# A nanobody against the basic face of a BrnT family toxin

## The surface and the starting contacts

The target is a BrnT family toxin from the Microgenomates group. BrnT proteins are the toxin halves of bacterial toxin–antitoxin pairs. The binder is a nanobody, and both chains are numbered sequentially as shown, not by an antibody scheme.

Target sequence: MGGLDQFWQKQLVSIMGFDWNEANQTKNYFKHAVSWQEVEEIFANQPLLILPDQQHSKNEIRYYALGRTNQNKQLLIVFTIRQNLIRVISARNQNKKERQTYAKI

Starting nanobody sequence: QVQLQESGGGLVQAGGSLRLSCKASGITLSNYDVTWYRQAPGKERELVALIQDDGEITTVDSVKGRFTISRDNVQNTVYLEMNNLKPEDTAVYYCNAEDVLRDLDYWGQGTQVTVSS

Computed backbone of the complex, before any changes:
Amino acid sequence: MGGLDQFWQKQLVSIMGFDWNEANQTKNYFKHAVSWQEVEEIFANQPLLILPDQQHSKNEIRYYALGRTNQNKQLLIVFTIRQNLIRVISARNQNKKERQTYAKI
Amino acid sequence: QVQLQESGGGLVQAGGSLRLSCKASGITLSNYDVTWYRQAPGKERELVALIQDDGEITTVDSVKGRFTISRDNVQNTVYLEMNNLKPEDTAVYYCNAEDVLRDLDYWGQGTQVTVSS
Repeated sequence: MGGLDQFWQKQLVSIMGFDWNEANQTKNYFKHAVSWQEVEEIFANQPLLILPDQQHSKNEIRYYALGRTNQNKQLLIVFTIRQNLIRVISARNQNKKERQTYAKI
Repeated sequence: QVQLQESGGGLVQAGGSLRLSCKASGITLSNYDVTWYRQAPGKERELVALIQDDGEITTVDSVKGRFTISRDNVQNTVYLEMNNLKPEDTAVYYCNAEDVLRDLDYWGQGTQVTVSS
């Protein structure tokens, strides 16, 4: 179904930035050793794979992204879109299965 | 009811060894990313070692070569083997089990490790 892929891709092109607050800006650094700067980098680097997370989309559509930082750290990002801003829910290093998926893009 | 119970902490002289255990009930740890954190007095909690659900291991540089994380799926337990302990390793050690995609996040109560000189 190409229409569903294009629908959420259109939402992504309207993104104006990131929705950080003090708590979520530092959470992933302390939990996963991933800085908020590294998170932002994956959205500017290629390749980037974004898929909707249909099983965990309660009140908002959740997305997950597989991407890489400027230093080639390979990350998984879970996020939602609020008012045209990316709200990062979680960020961590990719596991082995995710790296295998990412390598095939 | 999910519970994580840490054990194996205590007082040890510098150069000594301890093995911490994180035993889970109510969840199967091999389905989670399991992380040991530590928090020294007056400092922020920091990641020490992580074993992901697929078995991939990450260890921070300050303990690399001295600490080893492992998982026993039969016992539903994750271990932290700590060797060549130093006074700066003194902290409360916490076990965390997380599934980021399912928004599940469980913590133990912590176990004290004290390394005397």

The nanobody covered a strongly basic patch of the toxin. Lys31 and His32 lay on one helix, Arg92 on a strand, and Lys96 and Arg99 near the C-terminal end. Between these charges sat a small greasy area formed by Leu76 and Val78, with His56 and Arg62 on nearby loops. The starting binder met the charges mostly with acids: Asp33 in CDR1, Asp54 and Glu56 in CDR2, and Glu98, Asp103 and Asp105 in CDR3. Its Val100 and Leu101 covered the greasy area. All structures and binding outcomes described here came from a structure prediction model, not from measurement, and whether any of these designs binds in reality is unknown.

## The CDR2 tip and the acids of CDR3

The first round combined p.Asp53Trp+p.Asp54Glu at the tip of CDR2. In the parent, Asp53 only grazed the target's Asn95, while the side chain of Asp54 hydrogen-bonded to the backbone of Lys96 and lay against that residue. The pair was predicted to destabilize the complex, so the parent was kept. The model gave no reliable placement for the variant, and its new contacts cannot be read. Glu54 kept the negative charge, so charge alone does not explain the loss; the bulk of Trp53 may have contributed, but the two substitutions were not separated.

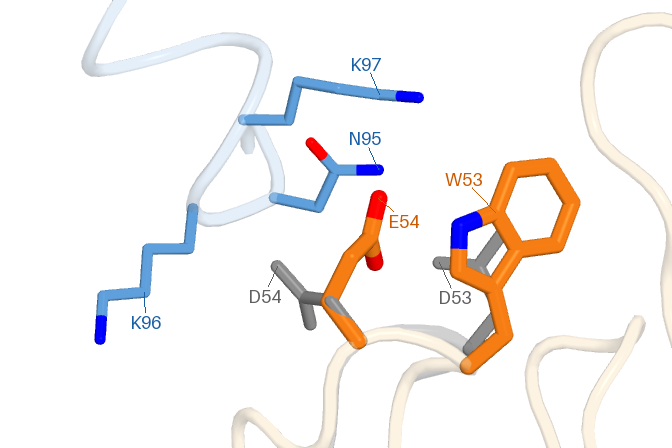
Substitutions p.Asp53Trp and p.Asp54Glu near target residues Asn95, Lys96 and Lys97, with the variant laid onto the earlier design's pose; old side chains are gray, new ones orange and target residues blue. Each close-up shows one of several predicted models, with close polar atoms joined by dashes; a bond that most other predictions lack is treated as absent in the text.

The second round moved to CDR3 with p.Asp103Glu+p.Asp105Glu. Asp103 had formed a salt bridge with Arg62 of the toxin, and Asp105 one with Lys31. The exchange was predicted to leave the stability of the complex about the same, and the parent was retained. Both glutamates kept their salt bridges, and Glu103 also packed against Arg62, while the binder's Glu44 and Arg102 lost their packing on Phe30 and His56. Conserved charge probably accounts for the small effect.

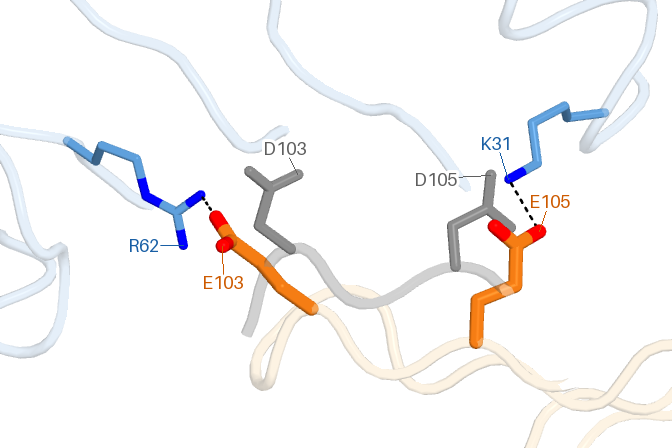
Substitutions p.Asp103Glu and p.Asp105Glu near target residues Lys31 and Arg62.

In the third round, p.Glu56Gln in CDR2 was joined to p.Glu98Tyr in CDR3. Glu56 had paired with Arg99, and Glu98 had bridged Lys31 and hydrogen-bonded to His32. Together the substitutions were predicted to stabilize the complex, and both were carried into the new parent. Gln56 now hydrogen-bonded to Asn93 and to the backbone of Gln94; Tyr98 packed on Lys31 and His32 and hydrogen-bonded to Ser90. Asp33 also gained contacts with His32, though Gln52 lost its packing on Asn95. An aromatic, polar side chain plausibly suits the Lys31–His32 edge, but the round does not show which substitution brought the gain.

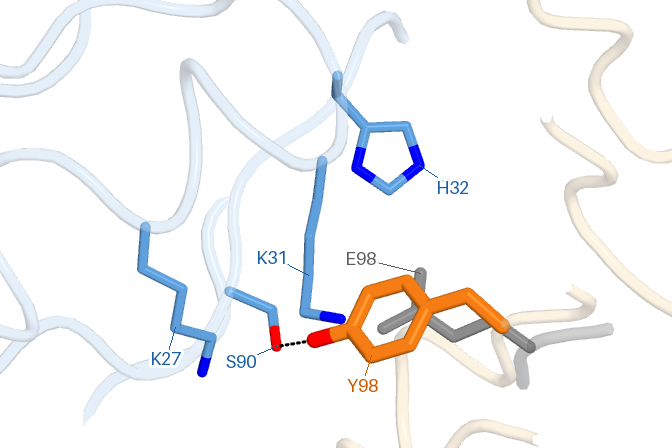
Substitution p.Glu98Tyr near target residues Lys27, Lys31, His32 and Ser90.

## Asp33 and its CDR1 neighborhood

The fourth round tested p.Asp33Ile+p.Leu50Gln. In the new parent, Asp33 formed a salt bridge with Arg92 and both hydrogen-bonded to and packed on His32, which Leu50 of CDR2 also touched. A large destabilization of the complex was predicted, and neither substitution was kept. No dependable pose emerged. Isoleucine cannot pair with Arg92, which is a likely part of the problem, although the change at position 50 clouds the reading.

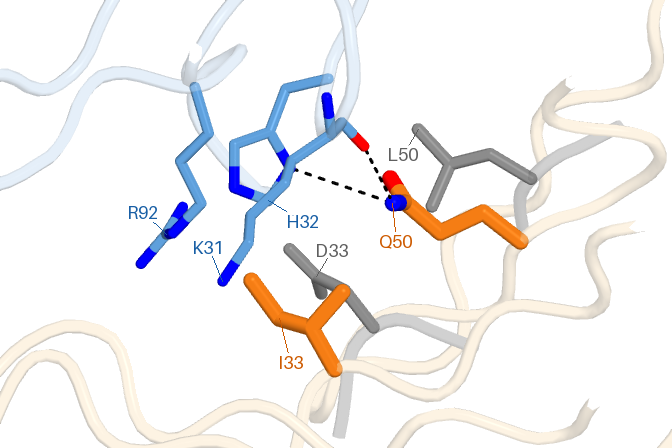
Substitutions p.Asp33Ile and p.Leu50Gln near target residues Lys31, His32 and Arg92.

Position 33 was changed again in the fifth round, with p.Asp33Tyr+p.Leu101Arg. Asp33 held the same contacts as before, and Leu101 of CDR3 gave a backbone hydrogen bond to Arg62. This pair, too, was predicted to destabilize the complex strongly, and the parent stood. The variant's contacts could not be resolved. One substitution removed a negative charge near Arg92 and the other added a positive one near Arg62, so unfavorable charge probably mattered, in shares that remain unknown.

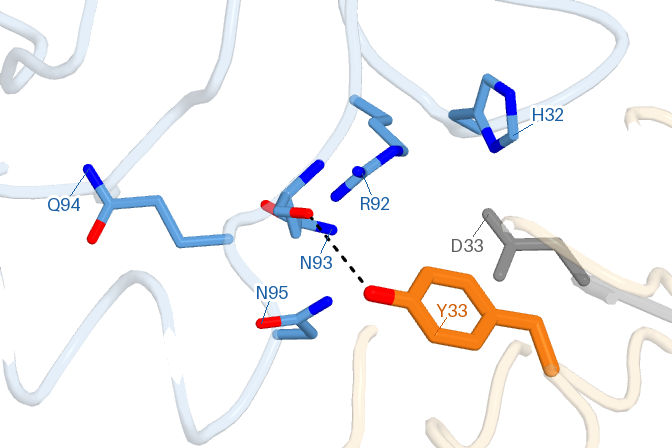
Substitution p.Asp33Tyr near target residues His32, Arg92, Asn93, Gln94 and Asn95.

The sixth round paired p.Asp33Phe with p.Asp103Glu. Asp33 still engaged His32 and Arg92, whereas Asp103 in this parent bridged Lys27 and packed on Ile89, having shifted from its original partner Arg62. The complex was predicted to be severely destabilized, leaving the parent in place. Again the pose was too uncertain to interpret. Phenylalanine, like the other replacements tried at position 33, lacks the acid's charge, which probably hurt; Glu103 kept its charge, but its effect here was not isolated.

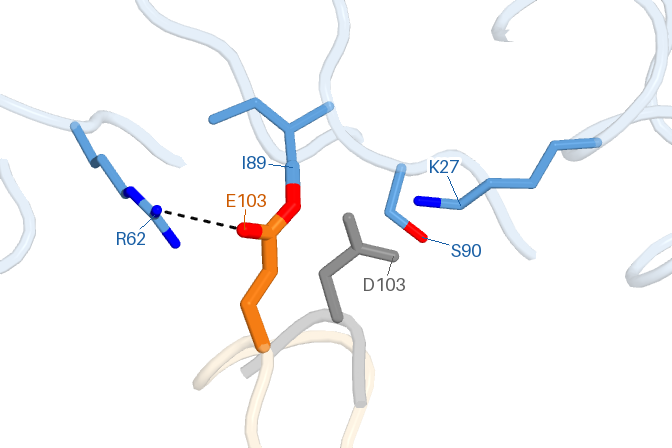
Substitution p.Asp103Glu near target residues Lys27, Arg62, Ile89 and Ser90.

Next came p.Thr35Ile+p.Asp103Glu in the seventh round. Thr35, at the end of CDR1, made only slight contact with Lys31, and Asp103 kept its bridge to Lys27 and its packing on Ile89. The prediction was once more a strong destabilization, so the parent did not change. With no trustworthy pose and so little contact at Thr35 beforehand, the contacts do not explain the size of the loss.

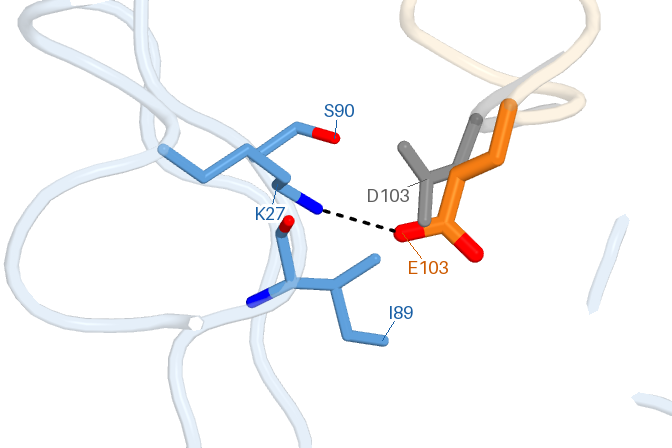
Substitution p.Asp103Glu near target residues Lys27, Ile89 and Ser90.

## CDR3 and CDR2 across the strands

A single substitution, p.Leu101Phe, made up the eighth round. Leu101 had contributed only its backbone hydrogen bond to Arg62. The change was predicted to stabilize the complex, and Phe101 entered the parent. It kept the backbone bond and added packing on His56, Leu76 and Val78, while Asp33 lost its packing on His32. The larger aromatic side chain probably covers the greasy area better than leucine.

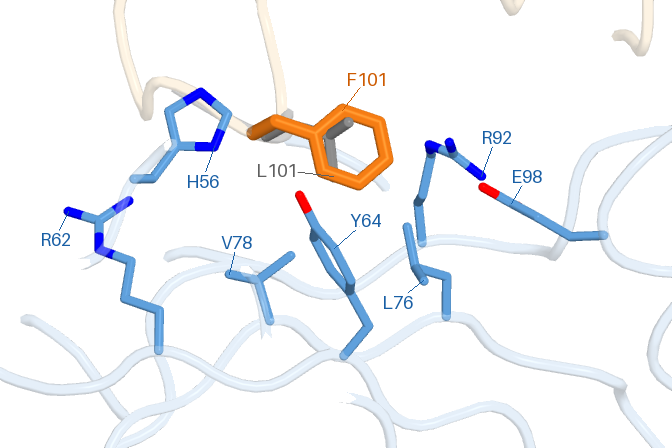
Substitution p.Leu101Phe near target residues His56, Arg62, Tyr64, Leu76, Val78, Arg92 and Glu98.

The ninth round returned to CDR3 with p.Tyr98Arg+p.Asp105Glu. Tyr98 packed on Lys31 and His32 and hydrogen-bonded to Ser90; Asp105 bridged Lys31. Stability was predicted to fall sharply, and the parent was kept. The variant had no settled pose. An arginine facing Lys31 would bring like charges together, a plausible cause, though Glu105 was changed at the same time.

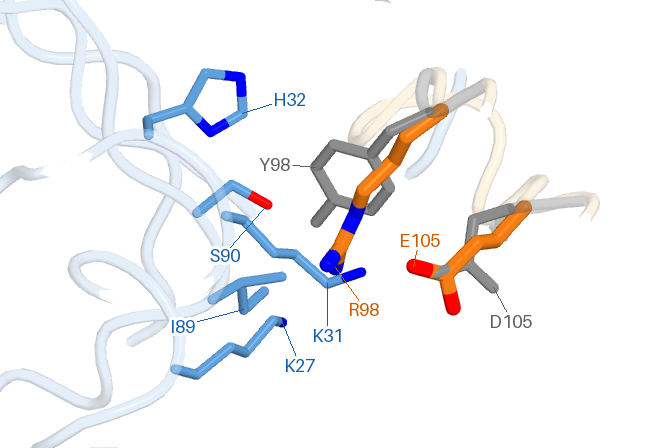
Substitutions p.Tyr98Arg and p.Asp105Glu near target residues Lys27, Lys31, His32, Ile89 and Ser90, with the variant laid onto the earlier design's pose.

The tenth round made p.Gln56Asp alone. Gln56 had hydrogen-bonded to Asn93 and to the backbone of Gln94. On its own, the substitution was predicted to destabilize the complex greatly, and Gln56 stayed. Asp56 did form a salt bridge with Arg99 and packed on Asn95 and Lys96, while the framework residues Tyr37 and Arg45 lost their packing on Phe30. These contacts do not convincingly explain so large a drop.

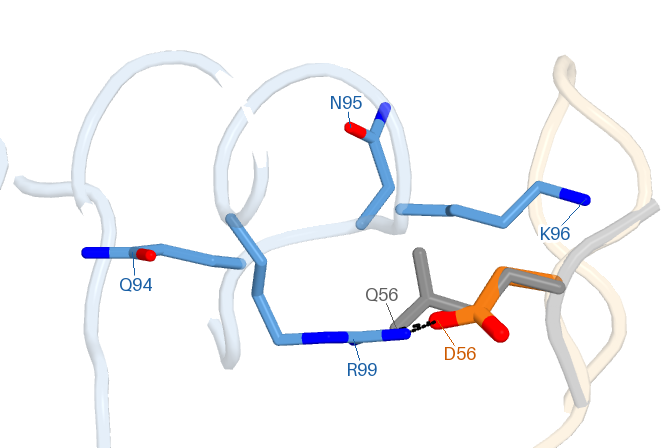
Substitution p.Gln56Asp near target residues Gln94, Asn95, Lys96 and Arg99, with the old binder laid onto the new pose.

In the eleventh round, p.Asp54Tyr was combined with p.Tyr98Arg. Asp54 by then packed on Asn95, hydrogen-bonded to the backbone of Lys96 and bridged Arg99; Tyr98 had its contacts with Lys31, His32 and Ser90. The combination was predicted to be heavily destabilizing and was not adopted. Its binding pose was unclear. Both substitutions made the binder less negative against a basic surface, a likely but undivided cause.

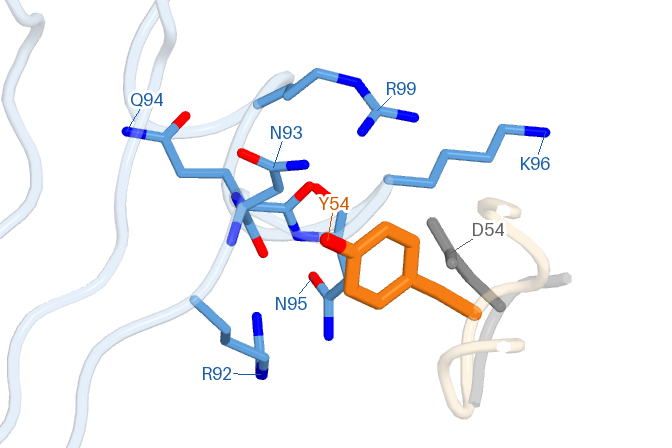
Substitution p.Asp54Tyr near target residues Arg92, Asn93, Gln94, Asn95, Lys96 and Arg99, with the variant laid onto the earlier design's pose.

The twelfth round joined p.Gln52Tyr to p.Gln56Asp. Gln52 had hydrogen-bonded to the backbone of Asn93, and Gln56 to Asn93 and the backbone of Gln94. Predicted to stabilize the complex, both substitutions passed into the new parent. Tyr52 packed on Arg92 and Asn95; Asp56 bridged Arg99 and hydrogen-bonded to the backbone of Lys96. Asp53 and Asp54 gained contacts with Asn95 and Lys97, while Tyr37 again lost Phe30. Since Asp56 alone had fared badly, Tyr52 appears to make the difference in its presence, perhaps through its broad aromatic surface.

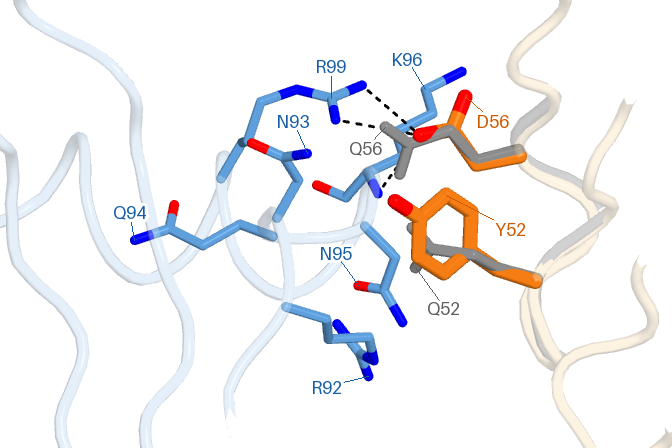
Substitutions p.Gln52Tyr and p.Gln56Asp near target residues Arg92, Asn93, Gln94, Asn95, Lys96 and Arg99, with the old binder laid onto the new pose.

The thirteenth round tested p.Asp54Tyr by itself. Asp54 now packed on Asn95 and Lys97 and hydrogen-bonded to the backbones of Lys96 and Lys97. Its replacement was predicted to destabilize the complex strongly, and Asp54 remained. No firm pose was obtained, but the loss can be assigned to this position. Tyrosine is bulkier and uncharged, and probably a poor substitute for a small acid among lysines.

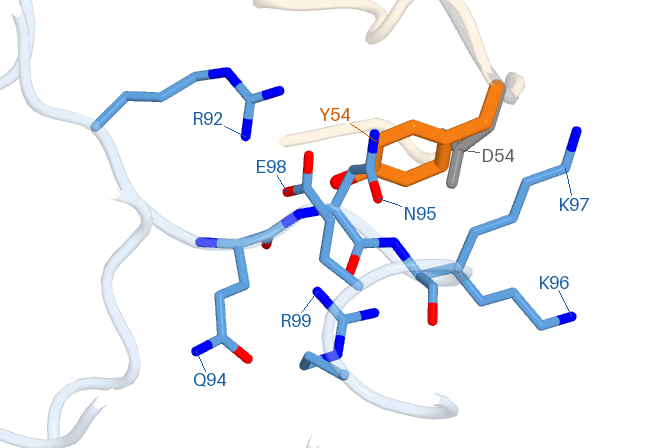
Substitution p.Asp54Tyr near target residues Arg92, Gln94, Asn95, Lys96, Lys97, Glu98 and Arg99, with the variant laid onto the earlier design's pose.

## The CDR3 tip over His56 and the greasy area

The fourteenth round changed the CDR3 tip with p.Arg102Thr. Arg102 packed on His56. Stability was predicted to be essentially unchanged, and the parent kept its arginine. Thr102 still packed on His56, so the arginine's charge seems to matter little here.

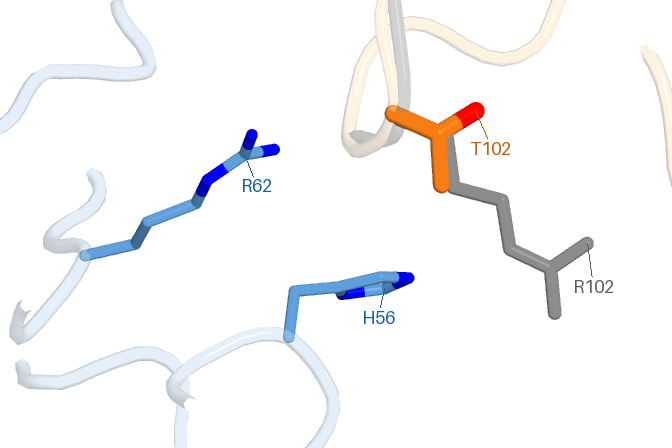
Substitution p.Arg102Thr near target residues His56 and Arg62.

The fifteenth round introduced p.Phe101Leu+p.Asp103Leu. Phe101 packed on His56, Tyr64, Leu76 and Val78 and held Arg62 through its backbone; Asp103 bridged Lys27 and packed on Ile89 and Ser90. The double change was predicted to destabilize the complex severely, and was set aside. The model offered no clear pose. Loss of the aromatic ring and of the acid facing Lys27 are both plausible contributors.

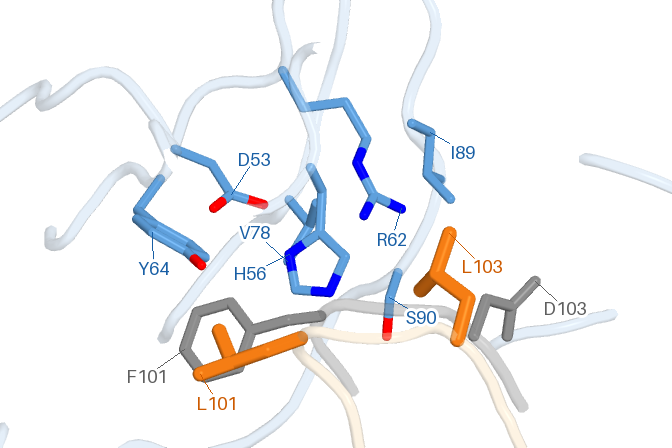
Substitutions p.Phe101Leu and p.Asp103Leu near target residues Asp53, His56, Arg62, Tyr64, Val78, Ile89 and Ser90.

In the sixteenth round, p.Phe101Leu was paired with p.Asp56Glu. Phe101 had the contacts just described, and Asp56 bridged Arg99 and both packed on Lys96 and bonded to its backbone. The complex was predicted to be destabilized, though less drastically than in the round before, and the parent was unchanged. Glu56 reproduced every contact of Asp56, whereas Leu101 kept only the backbone bond to Arg62. The lost aromatic packing is the likelier cause, in keeping with the earlier gain from Phe101 alone.

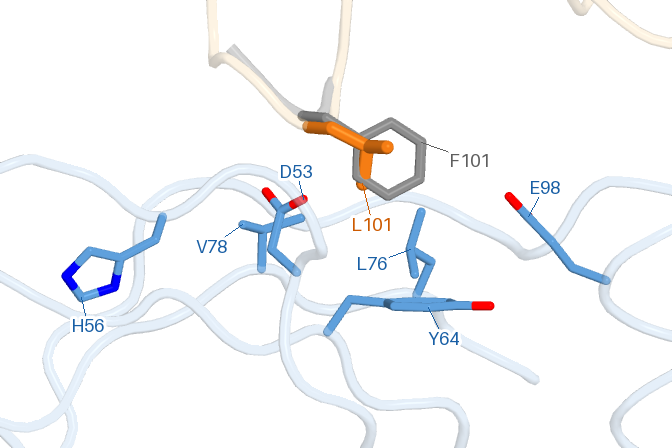
Substitution p.Phe101Leu near target residues Asp53, His56, Tyr64, Leu76, Val78 and Glu98.

## The CDR3 base and the Arg92 strand

The seventeenth round combined p.Tyr98Glu+p.Val100Phe. Tyr98 packed on Lys31 and His32; Val100 packed on Leu76 and Arg92 and gave a backbone hydrogen bond to Ser90. The pair was predicted to stabilize the complex, and both residues joined the parent. Glu98 bridged Lys31 and hydrogen-bonded to His32, while Phe100 spread over His32, Leu76, Val78, Ser90, Ala91 and Arg92. Restored charge and a larger aromatic surface both fit the gain, but their shares are unknown.

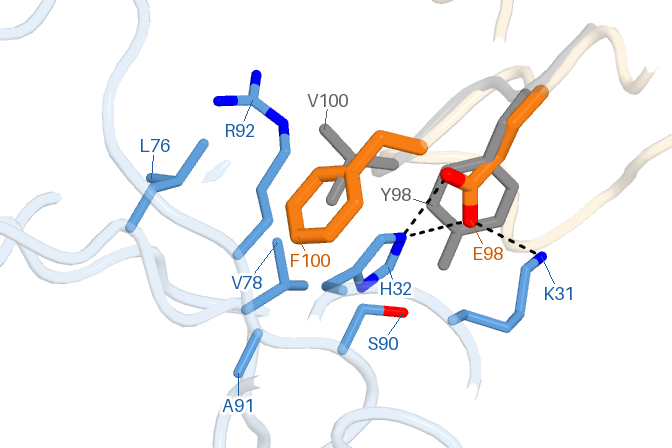
Substitutions p.Tyr98Glu and p.Val100Phe near target residues Lys31, His32, Leu76, Val78, Ser90, Ala91 and Arg92.

The eighteenth round placed p.Tyr52Arg+p.Asp54Gly in CDR2. Tyr52 packed on Arg92 and Asn95 and hydrogen-bonded to the backbone of Asn93; Asp54 packed on Asn95 and Lys97 and bonded to the backbones of Lys96 and Lys97. A strong destabilization was predicted, and the parent was left as it was. Arg52 sat close to the like-charged Arg92, Gly54 made no lasting contact, and Asp33 lost its salt bridge with Arg92. Charge repulsion and the missing acid probably both counted, but they were not tested apart.

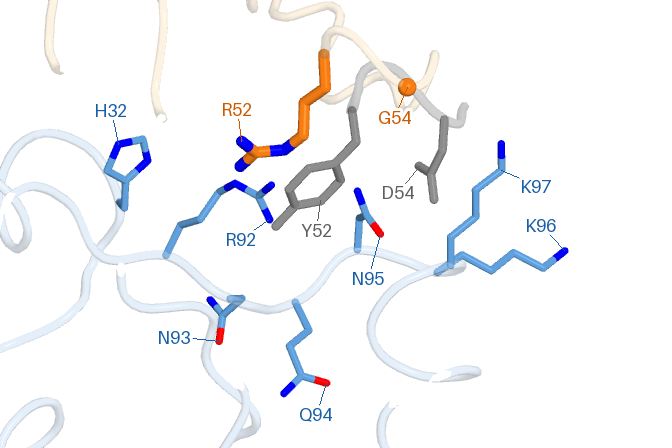
Substitutions p.Tyr52Arg and p.Asp54Gly near target residues His32, Arg92, Asn93, Gln94, Asn95, Lys96 and Lys97.

## The final design and what this target wants

The overall best design was therefore the parent formed in the seventeenth round. It differs from the start by p.Gln52Tyr, p.Glu56Asp, p.Val100Phe and p.Leu101Phe; position 98 went to tyrosine and back to glutamate. Its complex is predicted to be far more stable than the starting one, with a confidently modelled interface.

Final nanobody sequence: QVQLQESGGGLVQAGGSLRLSCKASGITLSNYDVTWYRQAPGKERELVALIYDDGDITTVDSVKGRFTISRDNVQNTVYLEMNNLKPEDTAVYYCNAEDFFRDLDYWGQGTQVTVSS

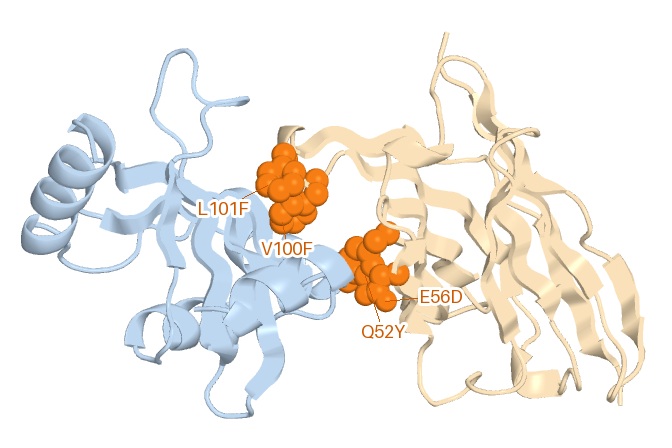
The whole final complex, with the target in pale blue, the binder in pale orange and the side chains that differ from the start as orange spheres.

The predictions favor a binder that surrounds the toxin's basic patch with acids and fills its center with aromatic rings. The clearest single-position evidence concerns 101 and 54. Phenylalanine at 101 is favored over leucine for covering His56, Leu76 and Val78, and aspartate at 54 is favored over tyrosine beside Lys96 and Lys97. Phenylalanine at 100 looks similarly useful on the strands, although it was tested only together with Glu98.

At position 33, the predictions favor keeping aspartate opposite Arg92: isoleucine, tyrosine and phenylalanine all accompanied large losses, each with a second substitution present. Position 98 accepted glutamate or tyrosine against Lys31 and His32, while arginine appeared only in failing pairs. Acids at 103 and 105 suit Lys27 and Lys31. Glutamate at both was neutral in the starting design, but later pairs containing either one failed for reasons that were not isolated. Position 102 tolerated threonine as well as arginine.

CDR2 shows that a residue's value depends on its neighbors. Aspartate at 56, facing Lys96 and Arg99, was favored with Tyr52 but not with Gln52. What the predictions advise against is added positive charge near Lys31 or Arg92, the loss of the acid at 54, and the trimming of the aromatic side chain at 101.